The target is a YbjN domain-containing protein from Bacillota.

Target sequence: MGRNYNQEIAMCIKNFLEKDEWQFDFEEDKGVFHFGLTLHNKIKSLEYHIVVREYDYTSYGVIPISADECKAEMAEFLTRTNYGLNNGNFELDYRDGEIRYKCFVNCDGVMPGEQIVKDSIYLPAMVVRHYADGILAVIFGMKTPEQAVKDCEEAE

Starting binder sequence: HELSPEEAREVRKDEARAEALQAIAEAESEEELREKLRDFLDVQIEFGMDLRPFVGGPENEEEAKEQLVDIFVDILQQ

This is the structural model for those sequences.
């Protein structure tokens, strides 16, 4: 029984993770990488899942706190935030309030270079660090979604 | 109209939360802000919120509360 993903794409990701000295698990039967990152930020960490398919892969950085009690407010915050993002976007799972940052990488016709792989892993961390104050403020009801986005984008 | 026990608890929770948030908004010093943030977090704990996931670990609830106070002082005074 063959694997349902492109092993060459997976090798590109594996080679980067090894070179950049990450500790990770790879589910070889499913084509999924798992690893964590400490952010040194108000949101303390991300849990990564990288899902490899035949012609692409998707990097997910999962935030370890839930918006289950404030999905409507968080949906507004993330929608406002996403409108200004060039690469990747936040997603909210309405079933349980899980928040994740998604980076899709098309590999149809070309293997991803080292910098492309690196960007798909580091960008979720950078964006989450930038919006962490807003995410926390919205979860606890301290700011409206609109004010929280404004404050995050003006704090540069 | 008589509320069920569950409905009455939700009303009390909403009122306590709104009152605590208003007190945070009205705080006139950092010392007062910290006091009102502690009161707010105590309300959240009373109504069942576990604060520990928000500070990244299985620290005791009191330590989590104090770390969250620091976090929200920083967020609200930016």
């Amino acid at each position: 029984m063959g694997r349902n993903y492109n092993q060459e794409i997976a090798m590109c990701i594996k080679n980067f993770l090894e070179k950049d000295e990450w500790q990770f698990d790879f589910e070889e039967d499913k084509g999924v990488f798992h690893f964590g990152l400490t952010l040194h930020n108000k949101i303390k960490s991300l849990e990564y899942h990288i899902v490899v398919r035949e012609y692409d892969y998707t990097s997910y950085g999962v935030i370890p706190i839930s918006a289950d009690e404030c999905k409507a407010e968080m949906a507004e915050f993330l929608t406002r935030t996403n409108y200004g993002l060039n690469n990747g976007n936040f997603e909210l799972d309405y079933r349980d309030g899980e928040i994740r940052y998604k980076c899709f990488v098309n590999c149809d016709g070309v293997m991803p270079g080292e910098q492309i792989v690196k960007d798909s892993i580091y960008l979720p961390a950078m964006v989450v660090r930038h919006y962490a104050d807003g995410i926390l403020a919205v979860i606890f009801g301290m700011k409206t979604p609109e004010q929280a986005v404004k404050d995050c984008e003006e704090a540069e | 109209h008589e509320l069920s026990p569950e409905e009455a608890r939700e009303v009390r929770k909403d009122e306590a939360r709104a009152e605590a948030l208003q007190a945070i908004a009205e705080a006139e010093s950092e010392e007062e802000l910290r006091e009102k943030l502690r009161d707010f977090l105590d309300v959240q704990i009373e109504f069942g919120m576990d604060l520990r996931p928000f500070v990244g670990g299985p620290e005791n609830e009191e330590e989590a509360k104090e770390q969250l106070v620091d976090i929200f002082v920083d967020i609200l005074q930016q």

All structures here are computed, and each effect on binding is a judgment drawn from how a structure prediction model rates the interface, not a measurement.

## Step 1: Helix 3 and a loop

What does G56F/F72V/D74E/I75Q do to the starting binder?

Result: It is predicted to weaken binding greatly, so the start remains the best design so far. Originally, binder Phe72 rests against target Leu136, Phe140 and Met142, while Asp74 and Ile75 meet target Lys42. The variant has no reliable pose. Losing hydrophobic surface at 72 and 75 may contribute, but no substitution is isolated.

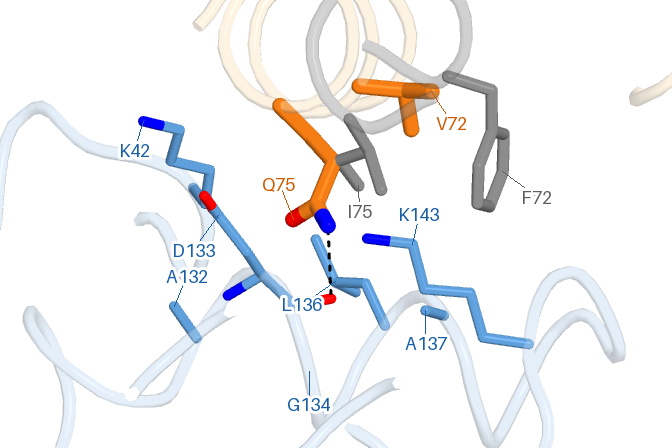
I75Q and F72V near target Lys42, Asp133 and Leu136, with old side chains gray, new ones orange and target residues blue. Each close-up shows one of several predicted models, with close polar atoms joined by dashes; the text goes by what most predictions agree on, which may be fewer bonds.

## Step 2: Helices 1 and 3

How does D14K/I24V/F72L compare with the start?

Result: It is a better predicted binder and is carried forward. Leu72 keeps only target Phe140 among its former partners, Val24 loses steady contact with target Met142, and position 14 stays off the interface. Elsewhere, binder Phe54 gains target Leu136 and binder Leu68 gains target Phe140, suggesting that smaller side chains let their neighbors settle closer.

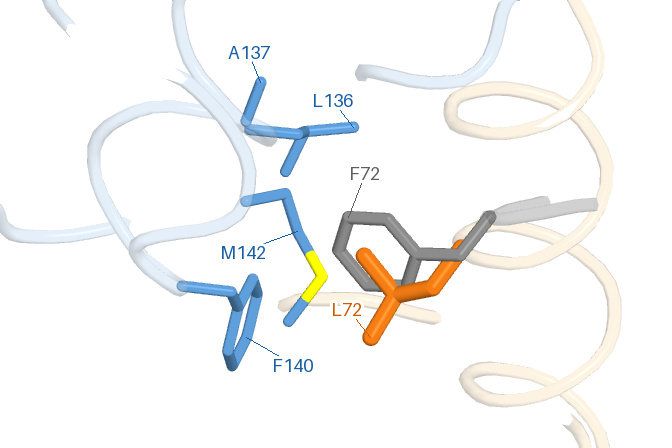
F72L beside target Leu136, Phe140 and Met142.

## Step 3: Early helix 1

What follows from R9L/E10R/K13R?

Result: The variant is less likely to bind, by the model, and is dropped. Arg10 removes a like-charge pairing with target Glu69, Arg13 keeps the lysine's salt bridge to that residue, and position 9 has no steady partner either way. These contacts do not explain the decline.

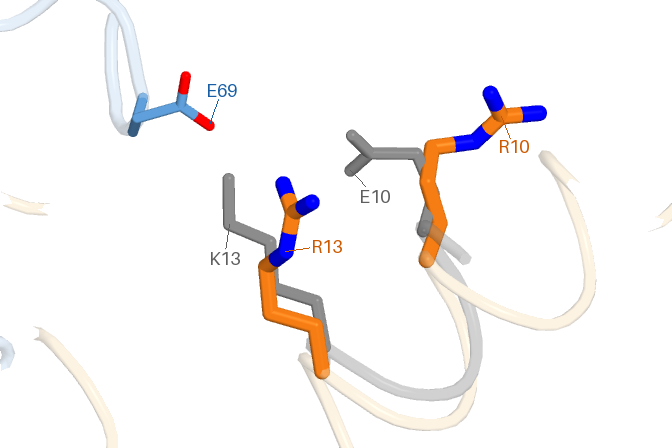
K13R and E10R near target Glu69.

## Step 4: Positions 17, 40 and 55

How does the binder fare with R17I/F40V/V55Q?

Result: It is far inferior by the score and is set aside. In helix 1, Ile17 cannot make the arginine's hydrogen bond to the backbone of target Ile139. In helix 2, Phe40 lay against target Phe140 and Met142, whereas valine only grazes the methionine. Either loss could matter more than the faint contact with target Lys44 given up at loop position 55.

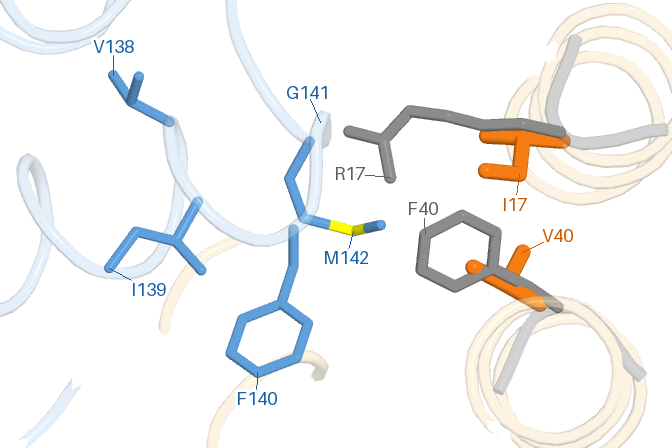
F40V and R17I near target Ile139, Phe140 and Met142.

## Step 5: Positions 41, 55 and 76

What is the effect of L41F/V55A/L76Y?

Result: This is a much poorer predicted binder, and it is discarded. Phe41 and Tyr76 retain the leucines' partners, target Phe140 and Met142 respectively, and Ala55 still brushes target Lys44. However, binder Phe40, Phe54 and Leu68 each lose a hydrophobic contact, so the added rings may crowd their neighbors.

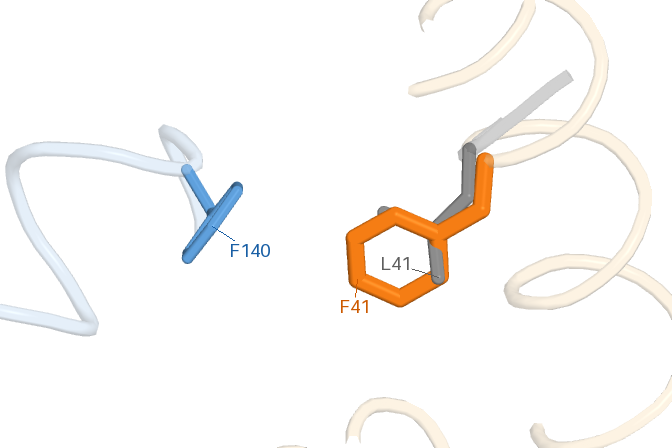
L41F beside target Phe140.

## Step 6: Helix 1 and the loop

Does E10R/R52A/G56E change the prediction?

Result: Yes, it is predicted to strengthen binding and becomes the best design so far. Glu56 lies against target Lys44, which glycine hardly reached, and Arg10 again removes an acid from near target Glu69. Position 52 has no steady partner before or after. Better charge matching is plausible, although E10R also appears in the set rejected in step 3.

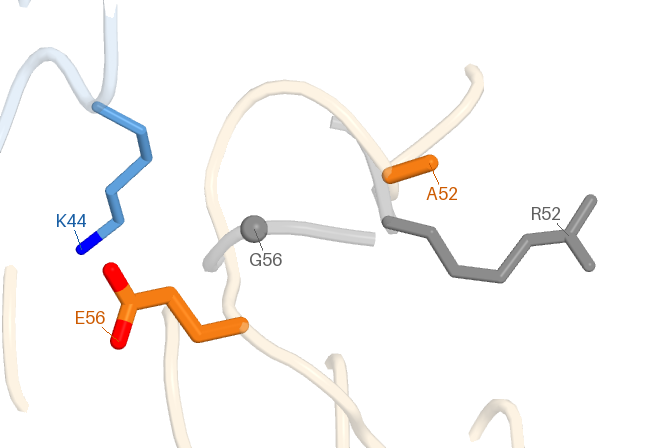
G56E and R52A near target Lys44, with the old binder laid onto the new pose.

## Step 7: Positions 13, 29 and 53

What happens with K13R/S29D/P53A?

Result: The design is inferior by the score and is not kept. Position 13 holds its salt bridge to target Glu69, and position 29 remains off the interface. Ala53 loses the proline's light contacts with target Lys44 and Pro64. The loop may become more flexible, but the contacts say little.

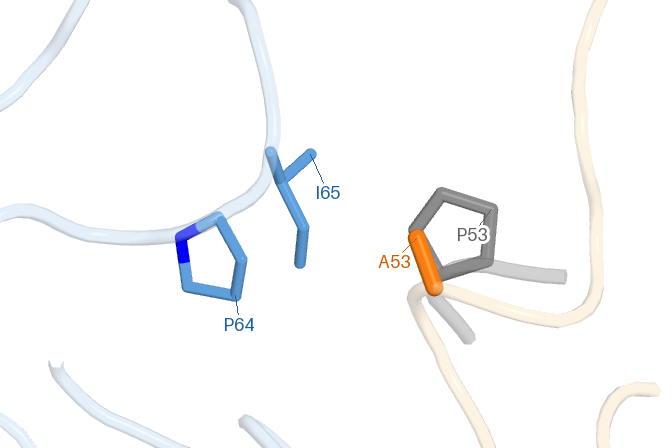
P53A near target Pro64 and Ile65.

## Step 8: Helix 2 and the loop

How does F40Y/L41R/F54L fare?

Result: It is far less likely to bind, by the model, and is rejected. All three original side chains touch target Phe140, with binder Phe54 also covering target Ile65 and Leu136. No dependable pose emerges for the variant. Adding a hydroxyl and a charge to this oily cluster while removing a ring probably disrupts it.

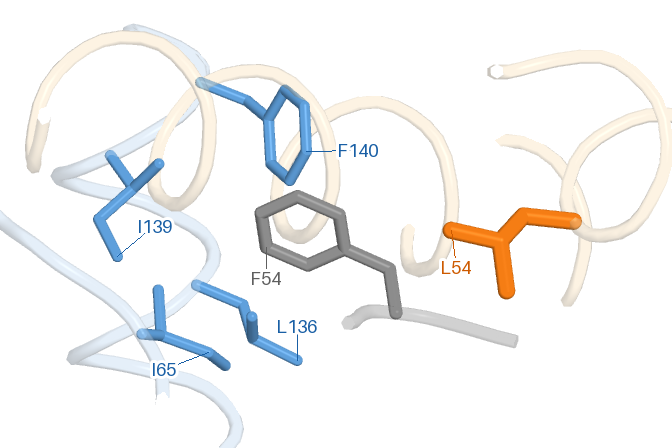
F54L near target Ile65, Leu136, Ile139 and Phe140, with the variant laid onto the earlier design's pose.

## Step 9: Helices 1 and 2

What comes of K13R/V43K/Q44L/F47Y?

Result: The variant is superior by the score, and all four substitutions are carried forward. Leu44 reaches target Phe140, where glutamine made no steady contact. Arg13 maintains the salt bridge to target Glu69, and binder Arg10 now forms one with target Asp68. Positions 43 and 47 have no steady partners. The added hydrophobic cover and charge pairing may both help.

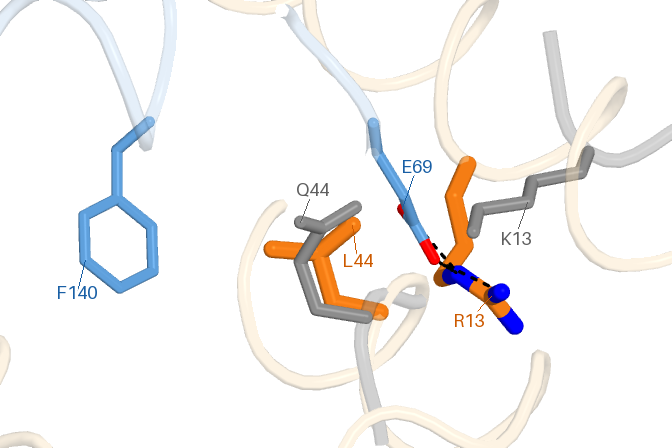
K13R and Q44L with target Glu69 and Phe140.

## Step 10: Positions 13, 17 and 29

What does R13K/R17K/S29D do to the new best design so far?

Result: It is predicted to weaken binding and is dropped. Both arginines formed salt bridges with target Glu69, and Arg17 also engaged target Ile139 and Phe140. Lys13 only skims the glutamate, Lys17 has no steady contact, and Asp29 stays away. Charge alone seems insufficient at 17, where arginine offers longer reach and more hydrogen-bond donors.

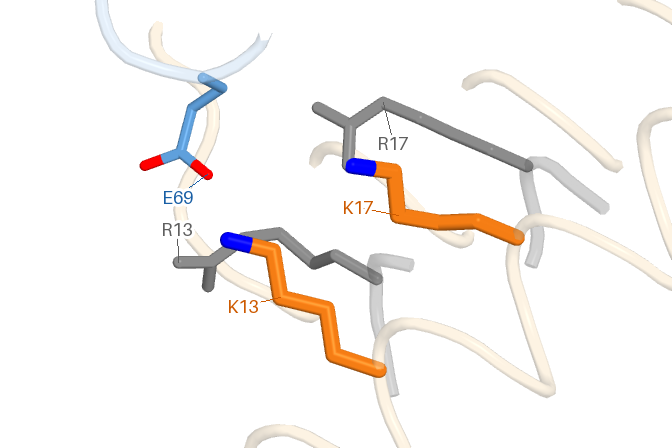
R17K and R13K near target Glu69, with the old binder laid onto the new pose.

## Step 11: Positions 13, 40 and 42

Where does R13K/F40I/D42A leave the design?

Result: It gives a poorer predicted binder, which is not retained. Lys13 keeps the salt bridge to target Glu69 this time, but binder Arg17 loses its own. Ile40 gives up target Phe140 and Met142, and position 42 has no steady partner. New helix 1 contacts with target Gly141 and Lys143 apparently fail to compensate.

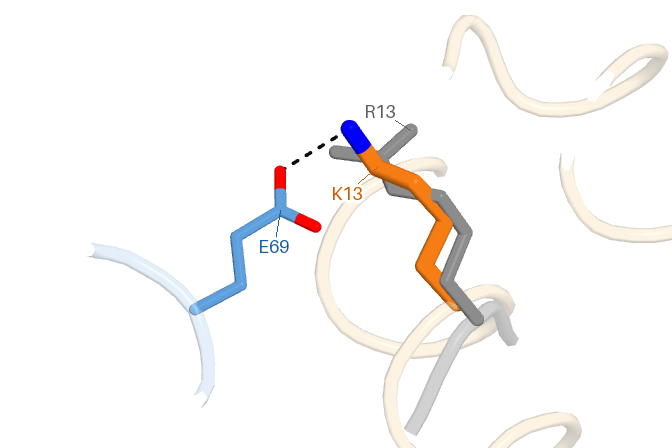
R13K beside target Glu69.

## Step 12: Positions 17, 40 and 56

What is the outcome of R17V/F40A/E56G?

Result: The variant is much less likely to bind, by the model, and is discarded. Val17 loses the arginine's links to target Glu69, Ile139 and Phe140, and Ala40 reaches neither target Phe140 nor Met142. Position 56 only grazes target Lys44 either way. As in step 4, shortening both 17 and 40 appears costly.

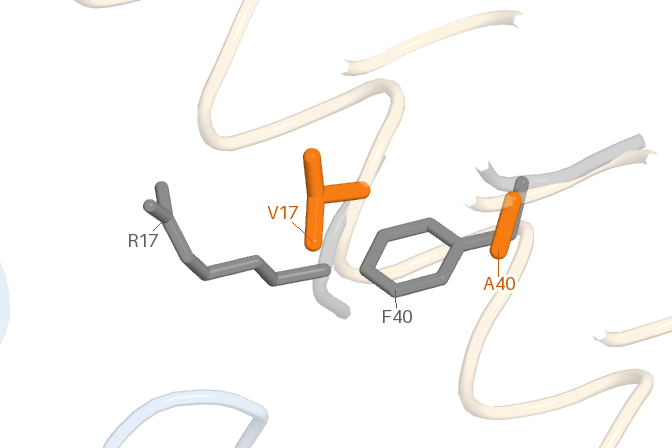
R17V and F40A, with the old binder laid onto the new pose and no target residue close enough to be drawn.

## Step 13: Positions 13, 24 and 56

How does R13K/V24I/E56G, three returns to starting residues, perform?

Result: It is far inferior by the score and is set aside. Lys13 still pairs with target Glu69. Val24 had come to rest on target Met142, which Ile24 hardly touches, and binder Ile75 loses a backbone hydrogen bond to target Lys143. These modest shifts do not readily explain so large a decline.

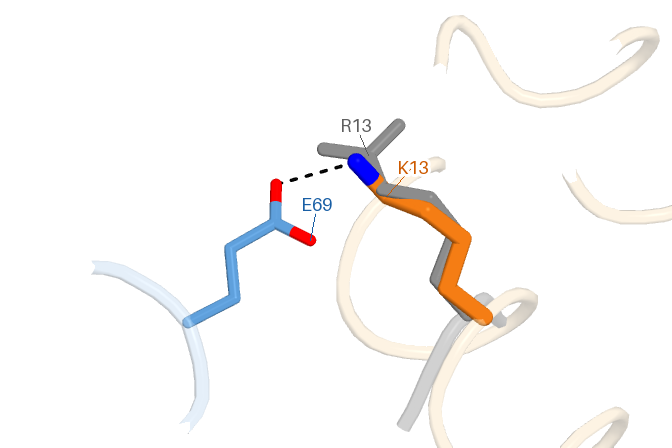
R13K next to target Glu69.

## Step 14: Positions 41, 54 and 56

What does L41I/F54N/E56L bring?

Result: It is predicted to weaken binding sharply and is rejected. Phe54 spanned target Ile65, Leu136, Ile139 and Phe140, while the small, polar Asn54 meets only target Pro64. Ile41 loses target Phe140, and Leu56 loses the slight contact with target Lys44. Uncovering the hydrophobic patch is a likely cause.

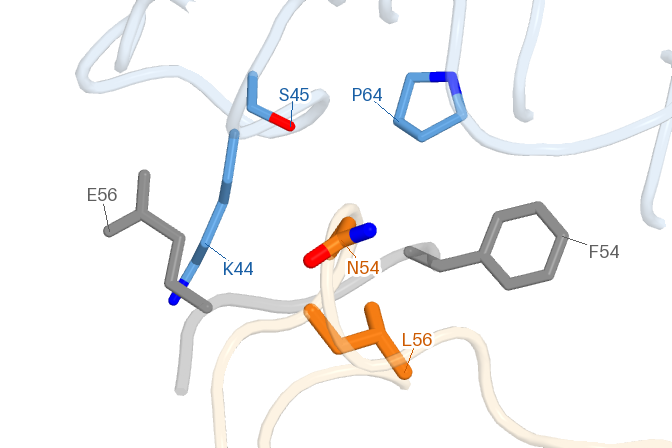
F54N and E56L near target Lys44 and Pro64, with the old binder laid onto the new pose.

## Step 15: Across the three helices

How does the binder respond to K14D/A16S/L44M/Q77R?

Result: It becomes a poorer predicted binder, so the substitutions are dropped. Only position 44 had a steady partner, target Phe140, and the more flexible methionine does not hold it. Binder Arg10 also loses target Asp68 and Glu69, perhaps because Asp14 makes helix 1 less positive.

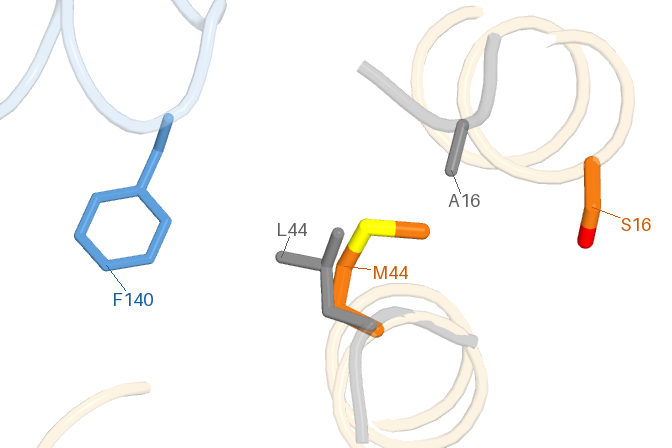
L44M and A16S, with target Phe140.

## Step 16: Positions 24, 40 and 44

What happens under V24I/F40A/L44F?

Result: The design is far less likely to bind, by the model, and is not kept. Ile24 stays on target Met142 and Phe44 on target Phe140, but Ala40 loses both. Binder Arg17 also slips off target Phe140. A ring at 44 does not appear to replace the one at 40.

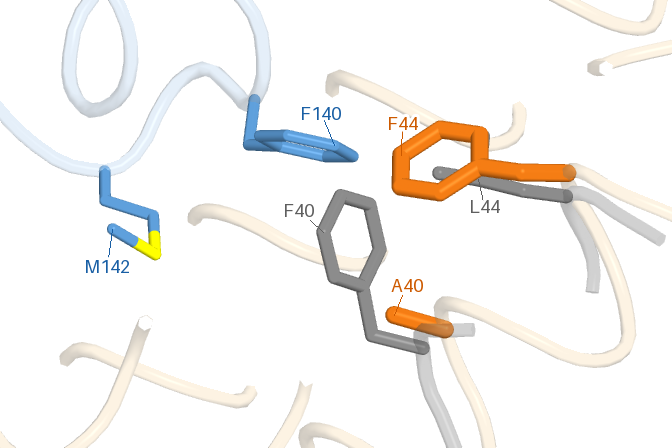
L44F and F40A near target Phe140 and Met142.

## Step 17: Positions 13, 44 and 54

What is predicted for R13I/L44S/F54V?

Result: It is a much poorer predicted binder and is discarded. Uncharged Ile13 gives up the salt bridge to target Glu69, and Ser44 loses target Phe140. Val54 keeps target Ile65 and Leu136 but no longer reaches Ile139 or Phe140. Charge pairing and hydrophobic cover suffer together, so their shares cannot be separated.

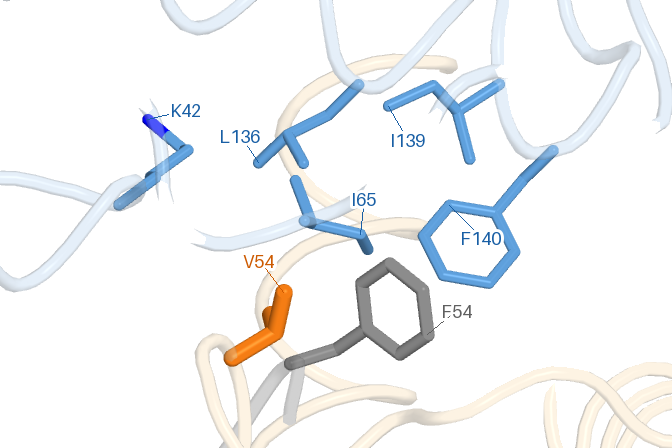
F54V among target Ile65, Leu136, Ile139 and Phe140.

## Step 18: Positions 40, 49 and 75

How does F40L/M49F/I75L compare?

Result: It is greatly inferior by the score and is dropped. Leu40 only brushes target Phe140 and Met142, while Phe49 keeps the methionine's contact with target Phe140. Leu75 adds target Ala137 but loses the backbone hydrogen bond to target Lys143. Binder Arg17 and Gln78 also lose hydrogen bonds, suggesting that shape matters even among hydrophobic residues.

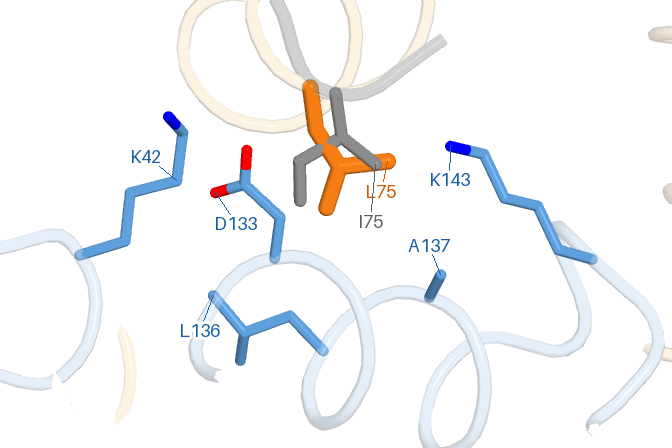
I75L near target Lys42, Asp133, Leu136, Ala137 and Lys143.

## Step 19: Positions 20, 21 and 56

What effect does A20Q/L21F/E56M have?

Result: It is predicted to weaken binding and is not adopted. Phe21 keeps target Met142 and adds target Lys143, and Met56 lies against target Lys44. However, Gln20 loses a faint contact with target Met142, and binder Leu41 leaves target Phe140. Extra bulk at the edge may disturb the central fit.

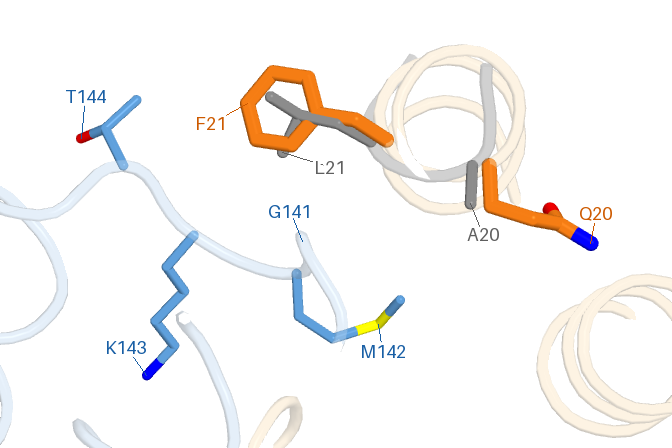
L21F and A20Q near target Gly141, Met142 and Lys143.

## What the predictions favor

The best design overall comes from step 9 and combines the substitutions of steps 2, 6 and 9. It is a far better predicted binder than the start, with a confidently modelled interface.

Final binder sequence: HELSPEEARRVRRKEARAEALQAVAEAESEEELREKLRDFLDKLIEYGMDLAPFVEGPENEEEAKEQLVDILVDILQQ

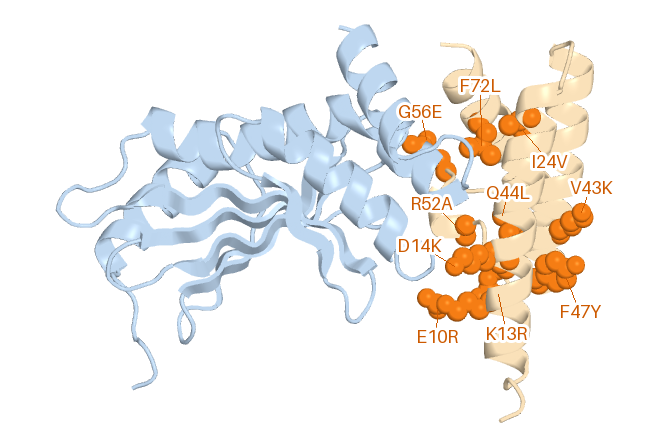
The final complex, with the target pale blue, the binder pale orange and side chains that differ from the start as orange spheres.

The predictions favor close hydrophobic cover of target Phe140 and Met142. Binder Phe40 spans both, and Phe54 links target Phe140 to Ile65, Leu136 and Ile139. Around these rings, mid-sized side chains are preferred: binder Leu41, Leu44, Met49, Leu68 and Leu72 on target Phe140, and binder Leu21, Val24, Leu37 and Leu76 on target Met142.

Beside this patch, the model favors arginines at binder positions 10, 13 and 17, facing target Asp68 and Glu69, with Arg17 also bonding to the backbone of target Ile139. In helix 3, binder Ile71, Asp74 and Ile75 meet target Lys42 through packing and a salt bridge. Glu56 is retained near target Lys44, though that contact is light.

The predictions argue against replacing binder Phe40, Phe54 or Arg17, putting polar residues into the hydrophobic cluster, or crowding it with more rings. Because every step changes several residues, these preferences are inferred from recurring patterns and are not established for any single substitution.